# An antibody Fv against a Streptomyces SPOR domain-containing protein

Target, a SPOR domain-containing protein from Streptomyces: MSTLTAQMSSDGGPWRLYVVLYGESEWPTARFASGPVPTGADRREALAALGYEVVPGAEWAWIEDSQKPDDDSTPVVLIAAVDVREQEEVTA

Starting Fv, numbered sequentially along each chain: VH: QVQLVQSGAEVKKPGASVKVSCKASGYDFSKHILNWVRQAPGQGLEWMGEILPSIGNAYYDEKFQGRVTMTRDTSISTAYMELSRLRSDDTAVYYCARVVYRKGERSIYWGQGTTVTVSS VL: DIQMTQSPSFLSASVGDRVTITCRASQSIYTALAWYQQKPEKAPKRLIYKASTLESGVPSRFSGSGSGTEFTLTISSLQPEDFATYYCQQTLSDSPTFGQGTKLEIK

Predicted complex (target, then binder):
Amino acid sequence: MSTLTAQMSSDGGPWRLYVVLYGESEWPTARFASGPVPTGADRREALAALGYEVVPGAEWAWIEDSQKPDDDSTPVVLIAAVDVREQEEVTA
Amino acid sequence: QVQLVQSGAEVKKPGASVKVSCKASGYDFSKHILNWVRQAPGQGLEWMGEILPSIGNAYYDEKFQGRVTMTRDTSISTAYMELSRLRSDDTAVYYCARVVYRKGERSIYWGQGTTVTVSS
Amino acid sequence: DIQMTQSPSFLSASVGDRVTITCRASQSIYTALAWYQQKPEKAPKRLIYKASTLESGVPSRFSGSGSGTEFTLTISSLQPEDFATYYCQQTLSDSPTFGQGTKLEIK
Repeated sequence: MSTLTAQMSSDGGPWRLYVVLYGESEWPTARFASGPVPTGADRREALAALGYEVVPGAEWAWIEDSQKPDDDSTPVVLIAAVDVREQEEVTA
Repeated sequence: QVQLVQSGAEVKKPGASVKVSCKASGYDFSKHILNWVRQAPGQGLEWMGEILPSIGNAYYDEKFQGRVTMTRDTSISTAYMELSRLRSDDTAVYYCARVVYRKGERSIYWGQGTTVTVSS
Repeated sequence: DIQMTQSPSFLSASVGDRVTITCRASQSIYTALAWYQQKPEKAPKRLIYKASTLESGVPSRFSGSGSGTEFTLTISSLQPEDFATYYCQQTLSDSPTFGQGTKLEIK
């Protein structure tokens, strides 16, 4: 059982939720319209659509950063992260 | 087997709206992201947006923002794409496409397409 | 938007030829690129994703390469069933955009 990281980020516009796959350039991603921060329930449904679930007991951690990491005059980027794992396949 | 069956061809006048349906079978409709893509005659493919049926969240390409609405009815496993204020350059084949992620791998299943013709 | 430009737009080739189609992105997309094949009156079929990974069931004569802004689809020995239009798609951004297409016909 491997633990991965999911992130949800925005720089003031739409939110994107994705699962970080180190060494890959294409990560499973769900996209949300601009608006309120997606609820915890919305994030779980989106993760499920990507084939993942939040690790039991894990909580979303929030950070902010600058669009250019070494330049705090650039727009703020908000990032939420949580530990996830692949969902077991459901067989009928 | 997985199937996406779209509604039939439409002929519309400029200024009208069109609503294309996409009925899913062979999988859990609510749990997979669905894309809408169109292709004008002799042109390339154009991504319009996506919807996650379980929550009804839709995200649209900027070019269609304000004219497109993507919805779904999970009780009948059907997604809808409505495009308003039609113009002649909206004439295209419109596709729904199901995106599936398994172990990080992405698979895509396409509907058969719906021809929409906008003519004066 | 990330602009995707294919070249050539039109390609005429004979069965057995080695065919190369190029896709250029307006900014780096790393390896977030897919290649699609579309035959007349059919929905598009993905051949390659992540620039170089073949879809299951796609013949090994198809290959993809590249990263950053330059990408290549190669058909090592063209077969009659390969006559189609080919599209690249960047899958990095929120609005995945397609190239304009390359129509491949028999000479």

Every structure and binding outcome here comes from computation, not measurement.

## Heavy p.Glu50Trp + light p.Ala32Gly

Predicted affinity decreases sharply with this pair, relative to the starting Fv, the initial reference. There, heavy Glu50 forms a salt bridge and a hydrogen bond with target Arg31, and the light Ala32 backbone bonds to target Ser25. The variant has no reliable pose, and the pair alone cannot assign blame.

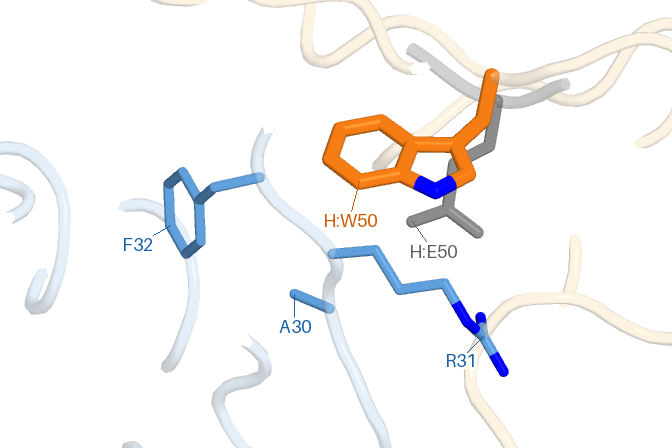
Heavy p.Glu50Trp overlaid on the reference pose, with the old side chain gray, the new one orange, and target Ala30, Arg31 and Phe32 blue. Dashes in these pictures mark polar contacts in a single prediction; the description keeps to bonds found in a majority of the models.

## Heavy p.Leu52Phe

With phenylalanine here, predicted affinity decreases. Heavy Leu52 rests against helical target residues Glu45, Ala46 and Ala49. A rigid ring may fit that surface less well, although the variant's placement is uncertain.

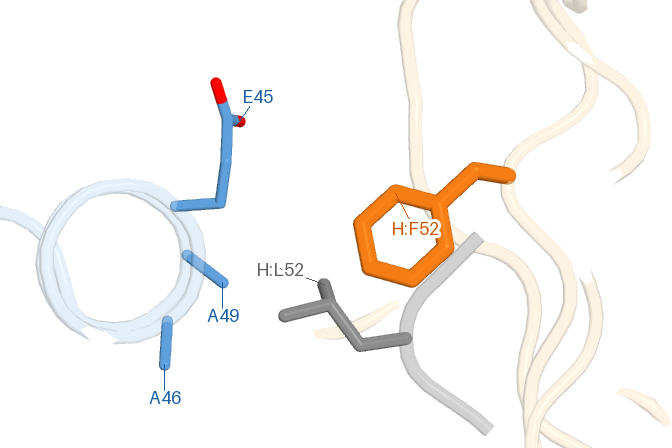
Heavy p.Leu52Phe overlaid on the reference pose, beside target Glu45, Ala46 and Ala49.

## Heavy p.Glu50Lys

This charge reversal brings a large decrease in predicted affinity. No dependable complex emerges, plausibly because lysine replaces the attraction to target Arg31 with repulsion.

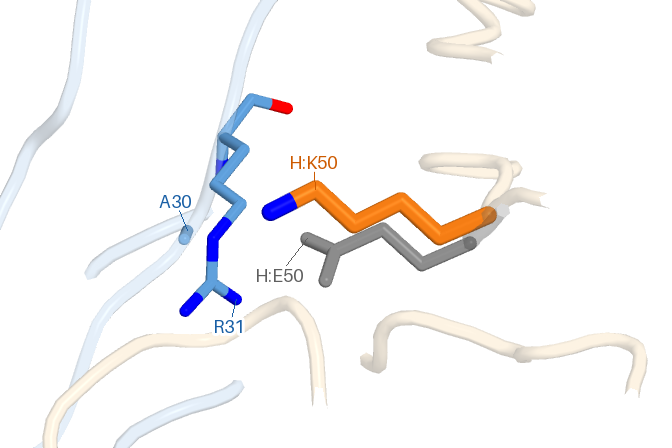
Heavy p.Glu50Lys overlaid on the reference pose, beside target Ala30 and Arg31.

## Heavy p.Leu52Tyr + heavy p.Ile55Lys

Together, these mutations decrease predicted affinity greatly. Heavy Leu52 meets the target helix, while heavy Ile55 lies against target Phe32, Asp42 and Glu45. Lysine might seem suited to those acids, but the variant finds no convincing pose to support such a pairing.

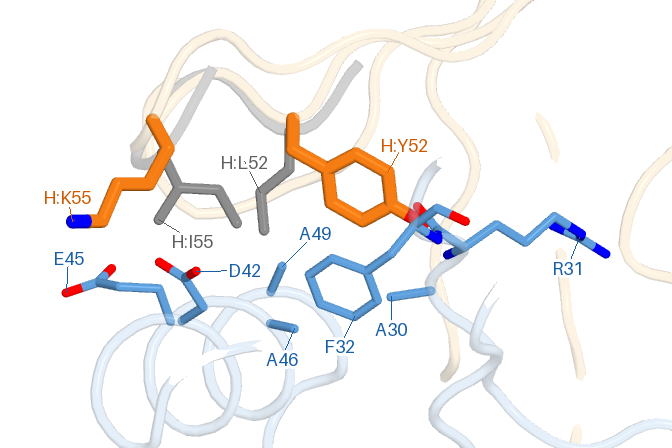
Heavy p.Leu52Tyr + heavy p.Ile55Lys overlaid on the reference pose, near target Phe32, Asp42, Glu45, Ala46 and Ala49.

## Heavy p.Glu50Trp

On its own, this mutation decreases predicted affinity steeply, so the light-chain change is not needed for a large loss. The pose is again unresolved. Tryptophan and lysine both lack the carboxylate that pairs with target Arg31, which suggests a shared cause.

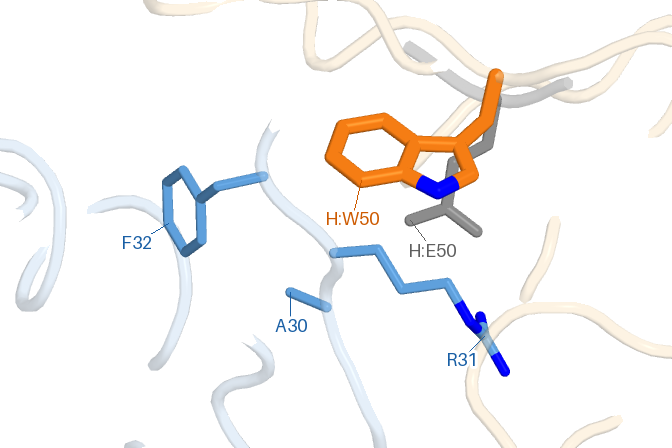
Heavy p.Glu50Trp overlaid on the reference pose, near target Ala30, Arg31 and Phe32.

## Heavy p.Tyr59Gln

Predicted affinity decreases greatly with glutamine. Heavy Tyr59 lies against target Pro14, Arg31 and Phe32, and a flexible amide probably cannot replace its broad aromatic face. The new contacts cannot be reliably modelled.

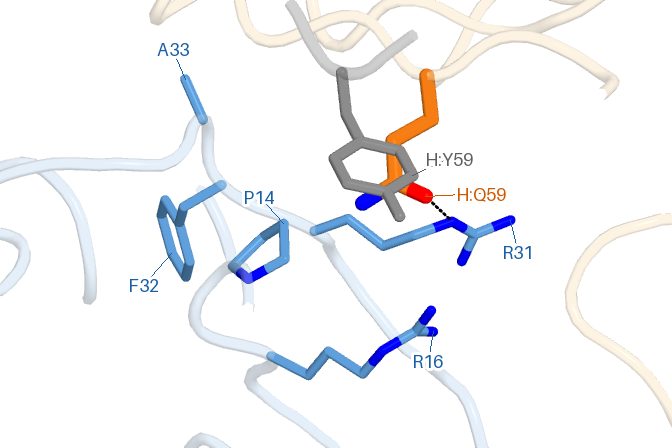
Heavy p.Tyr59Gln with target Pro14, Arg16, Arg31, Phe32 and Ala33.

## Heavy p.Leu52Trp + heavy p.Tyr101Trp

The two tryptophans produce a large decrease in predicted affinity. In the reference, heavy Leu52 contacts the helix and heavy Tyr101 covers target Pro28 and Leu50. Extra bulk could disturb either patch, and the variant's uncertain pose does not reveal which.

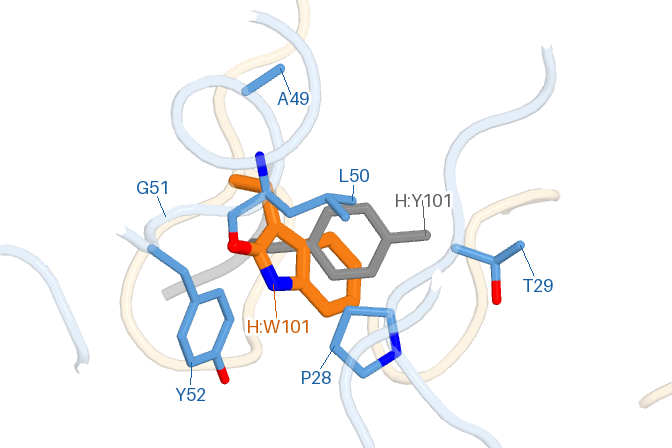
Heavy p.Tyr101Trp with target residues including Pro28 and Leu50.

## Heavy p.Leu52Tyr

Tyrosine alone decreases predicted affinity sharply, with no trustworthy pose even though heavy Ile55 is intact. Every aromatic tried at heavy position 52 accompanies a loss. The helix seems to favor compact leucine, and a hydroxyl near its alanines may explain why tyrosine fares worse than phenylalanine.

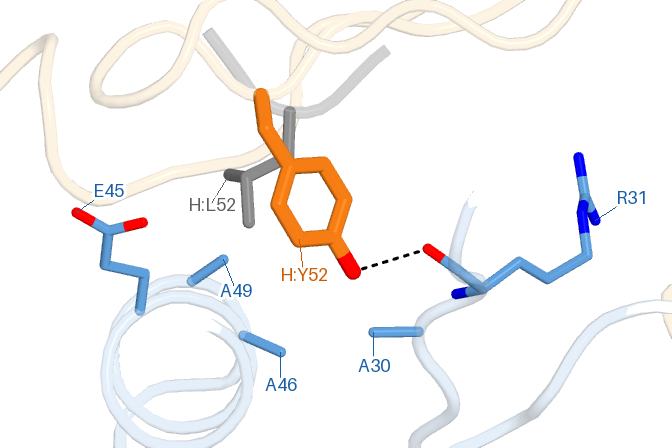
Heavy p.Leu52Tyr with target Ala30, Arg31, Glu45, Ala46 and Ala49.

## Heavy p.Arg106Lys + light p.Tyr30Gly

Predicted affinity increases greatly with this pair, which becomes the reference. Heavy Lys106 keeps arginine's salt bridge to target Glu26, and light Gly30, like the tyrosine, only grazes target Ser25. Elsewhere, heavy Lys31 gains a salt bridge to target Glu45, and light Asp94 settles against target Arg31. Shedding a little-used ring may let the Fv seat better, but neither mutation is tested alone.

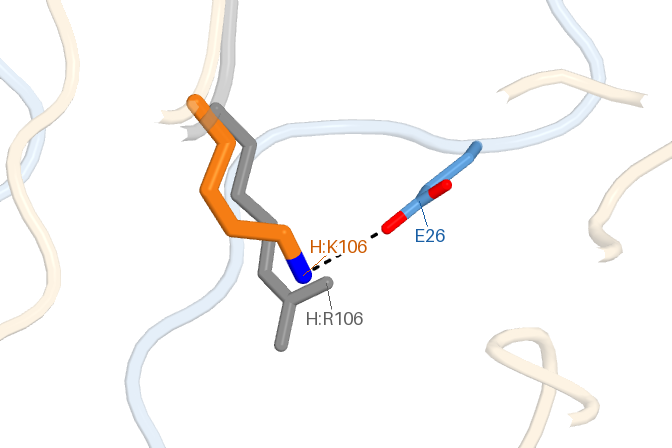
Heavy p.Arg106Lys beside target Glu26.

## Heavy p.Asn57Ser

Serine increases predicted affinity and is carried forward. In the current reference, heavy Asn57 merely brushes target Phe32, whereas the shorter serine hydrogen-bonds to the backbone of target Ala33. That bond may outweigh the contacts lost between heavy Leu52 and target Ala49 and between light Lys50 and target Glu24.

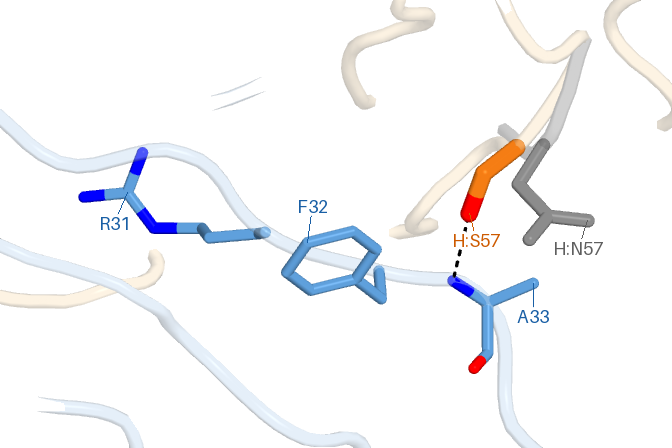
Heavy p.Asn57Ser with target Arg31, Phe32 and Ala33.

## Heavy p.Lys31Pro + heavy p.Ala58Leu

This combination decreases predicted affinity. Before and after, heavy position 31 skims target Ala49, and heavy position 58 shares a backbone hydrogen bond with target Ala33. However, heavy Ser54 and Ser57 lose their hydrogen bonds to target Glu45 and Ala33, respectively. New packing by heavy Leu52 and Ser57 apparently fails to compensate.

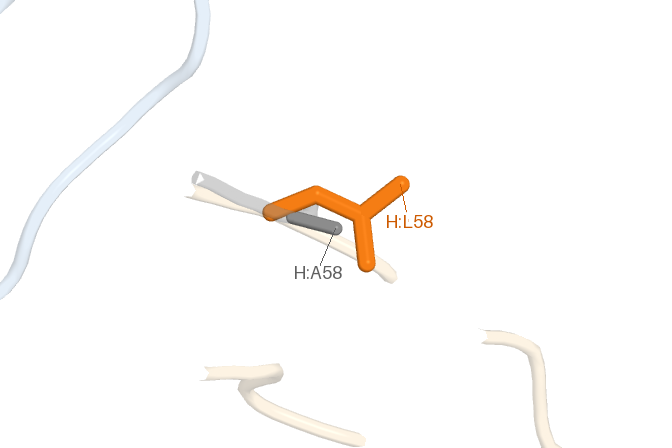
Heavy p.Ala58Leu, with no target residue near enough to draw.

## Heavy p.Tyr101Arg + light p.Asp94Glu

A large decrease in predicted affinity follows these mutations, and the Fv cannot be placed with confidence. Arginine brings charge where heavy Tyr101 meets nonpolar target Pro28 and Leu50. Glutamate lengthens the light-chain acid that bridges target Arg16 and Arg31. Either change could contribute.

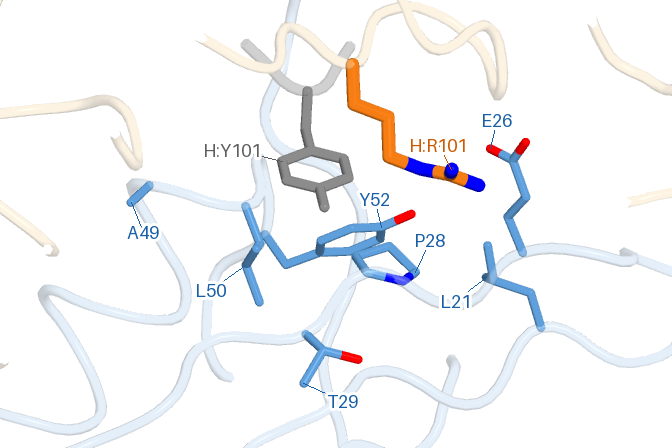
Heavy p.Tyr101Arg with target residues including Glu26, Pro28 and Leu50.

## Heavy p.Gly104Tyr + light p.Thr91His

In this variant, predicted affinity decreases steeply. Heavy Gly104 lightly touches target Leu21, Pro28 and Tyr52, while tyrosine presses on Leu21. Light His91 stays against target Glu26 but loses threonine's hydrogen bond to it. Crowding or the missing bond may be responsible, even though light Lys50 regains its salt bridge to target Glu24.

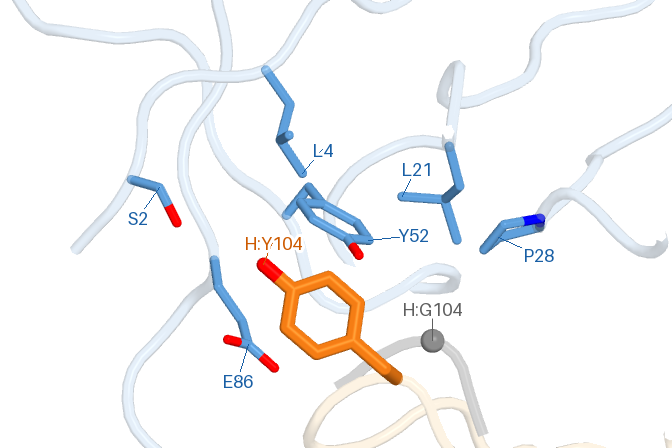
Heavy p.Gly104Tyr with target residues including Leu21, Pro28 and Tyr52.

## Heavy p.Phe29Ile

Predicted affinity increases with isoleucine, and this variant becomes the reference. Neither side chain makes lasting contact with the target, so the contacts do not explain the gain.

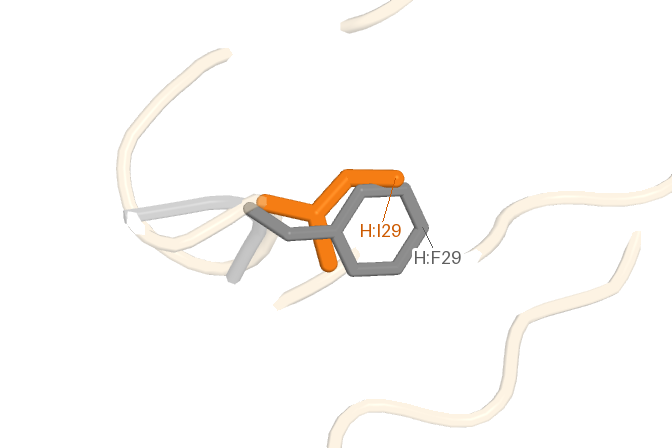
Heavy p.Phe29Ile, with no target residue near enough to draw.

## Heavy p.Ser54Tyr

Tyrosine here decreases predicted affinity greatly. Both side chains lie against target Glu45, but heavy Leu52 loses its contact with target Ala46. The larger ring may push the loop away from the helix.

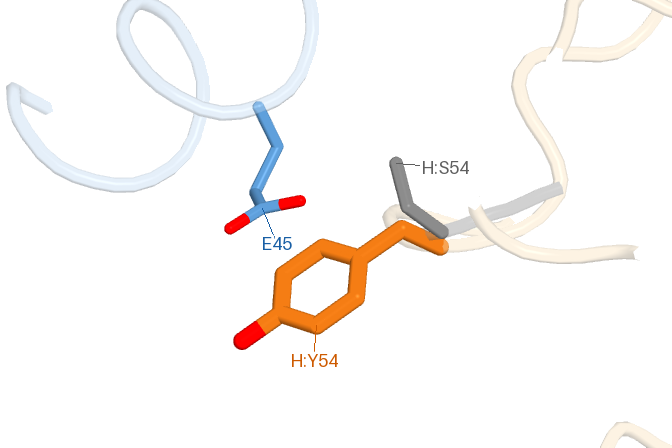
Heavy p.Ser54Tyr beside target Glu45.

## Light p.Asp94Ser

Serine leaves predicted affinity about the same, and the reference stands. The salt bridges from light Asp94 to target Arg16 and Arg31 give way to a hydrogen bond from the serine's backbone to Arg31. The charge at this position appears dispensable.

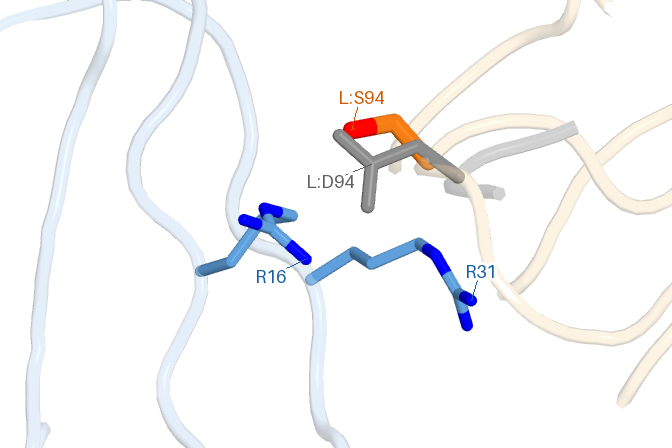
Light p.Asp94Ser with target Arg16 and Arg31.

## Light p.Thr31Gln

Predicted affinity is essentially unchanged by glutamine, which is not retained. Light position 31 loses its side-chain hydrogen bond to target Ser25 but keeps the one from its backbone, which may suffice.

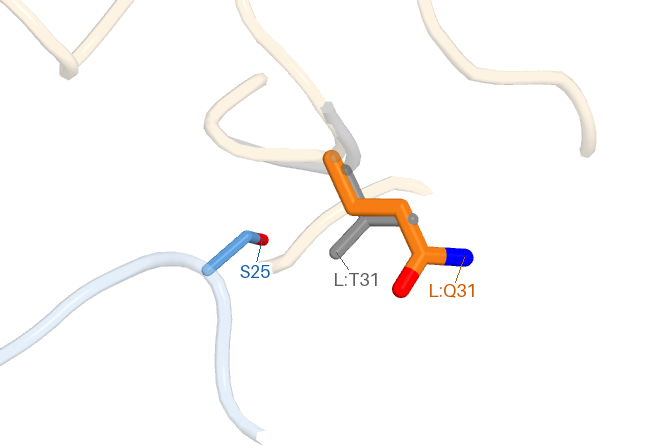
Light p.Thr31Gln beside target Ser25.

## The final design and what the predictions favor

The best design carries heavy p.Phe29Ile + heavy p.Asn57Ser + heavy p.Arg106Lys + light p.Tyr30Gly. Its interface is confidently modelled, and its predicted affinity is far above that of the start.

Final sequence: VH: QVQLVQSGAEVKKPGASVKVSCKASGYDISKHILNWVRQAPGQGLEWMGEILPSIGSAYYDEKFQGRVTMTRDTSISTAYMELSRLRSDDTAVYYCARVVYRKGEKSIYWGQGTTVTVSS VL: DIQMTQSPSFLSASVGDRVTITCRASQSIGTALAWYQQKPEKAPKRLIYKASTLESGVPSRFSGSGSGTEFTLTISSLQPEDFATYYCQQTLSDSPTFGQGTKLEIK

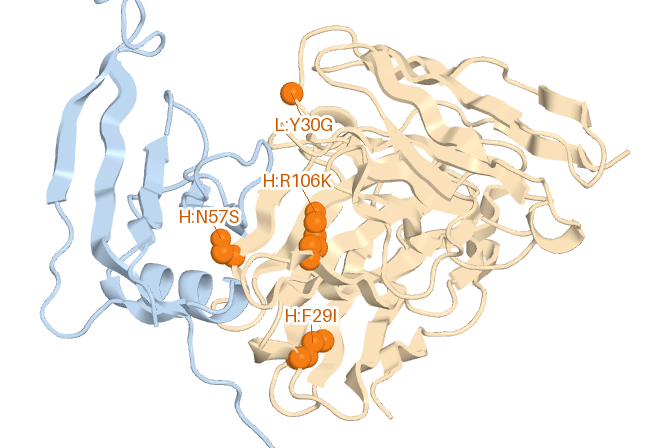
The final complex, with the target pale blue, the binder pale orange and side chains that differ from the start as orange spheres.

The predictions favor a binder built around target Arg31, with an acid at heavy position 50 and an aromatic ring at heavy position 59. Nearby, they prefer a small hydroxyl side chain at heavy position 57, bonded to the target backbone. Against the helix, they favor compact residues: aliphatic heavy Leu52 and small heavy Ser54.

The best model also keeps heavy Ile55 on target Phe32, heavy Tyr101 on target Pro28 and Leu50, and both heavy Lys106 and light Thr91 at target Glu26. These positions, like the glycines at heavy 104 and light 30, are changed only in pairs, so their individual needs are less certain. Isoleucine is preferred to phenylalanine at heavy position 29, presumably through an indirect effect, while light positions 31 and 94 tolerate the single mutations tried.

The predictions most clearly disfavor losing the acid at heavy position 50, removing the ring at heavy position 59, and adding aromatic bulk at heavy positions 52 or 54.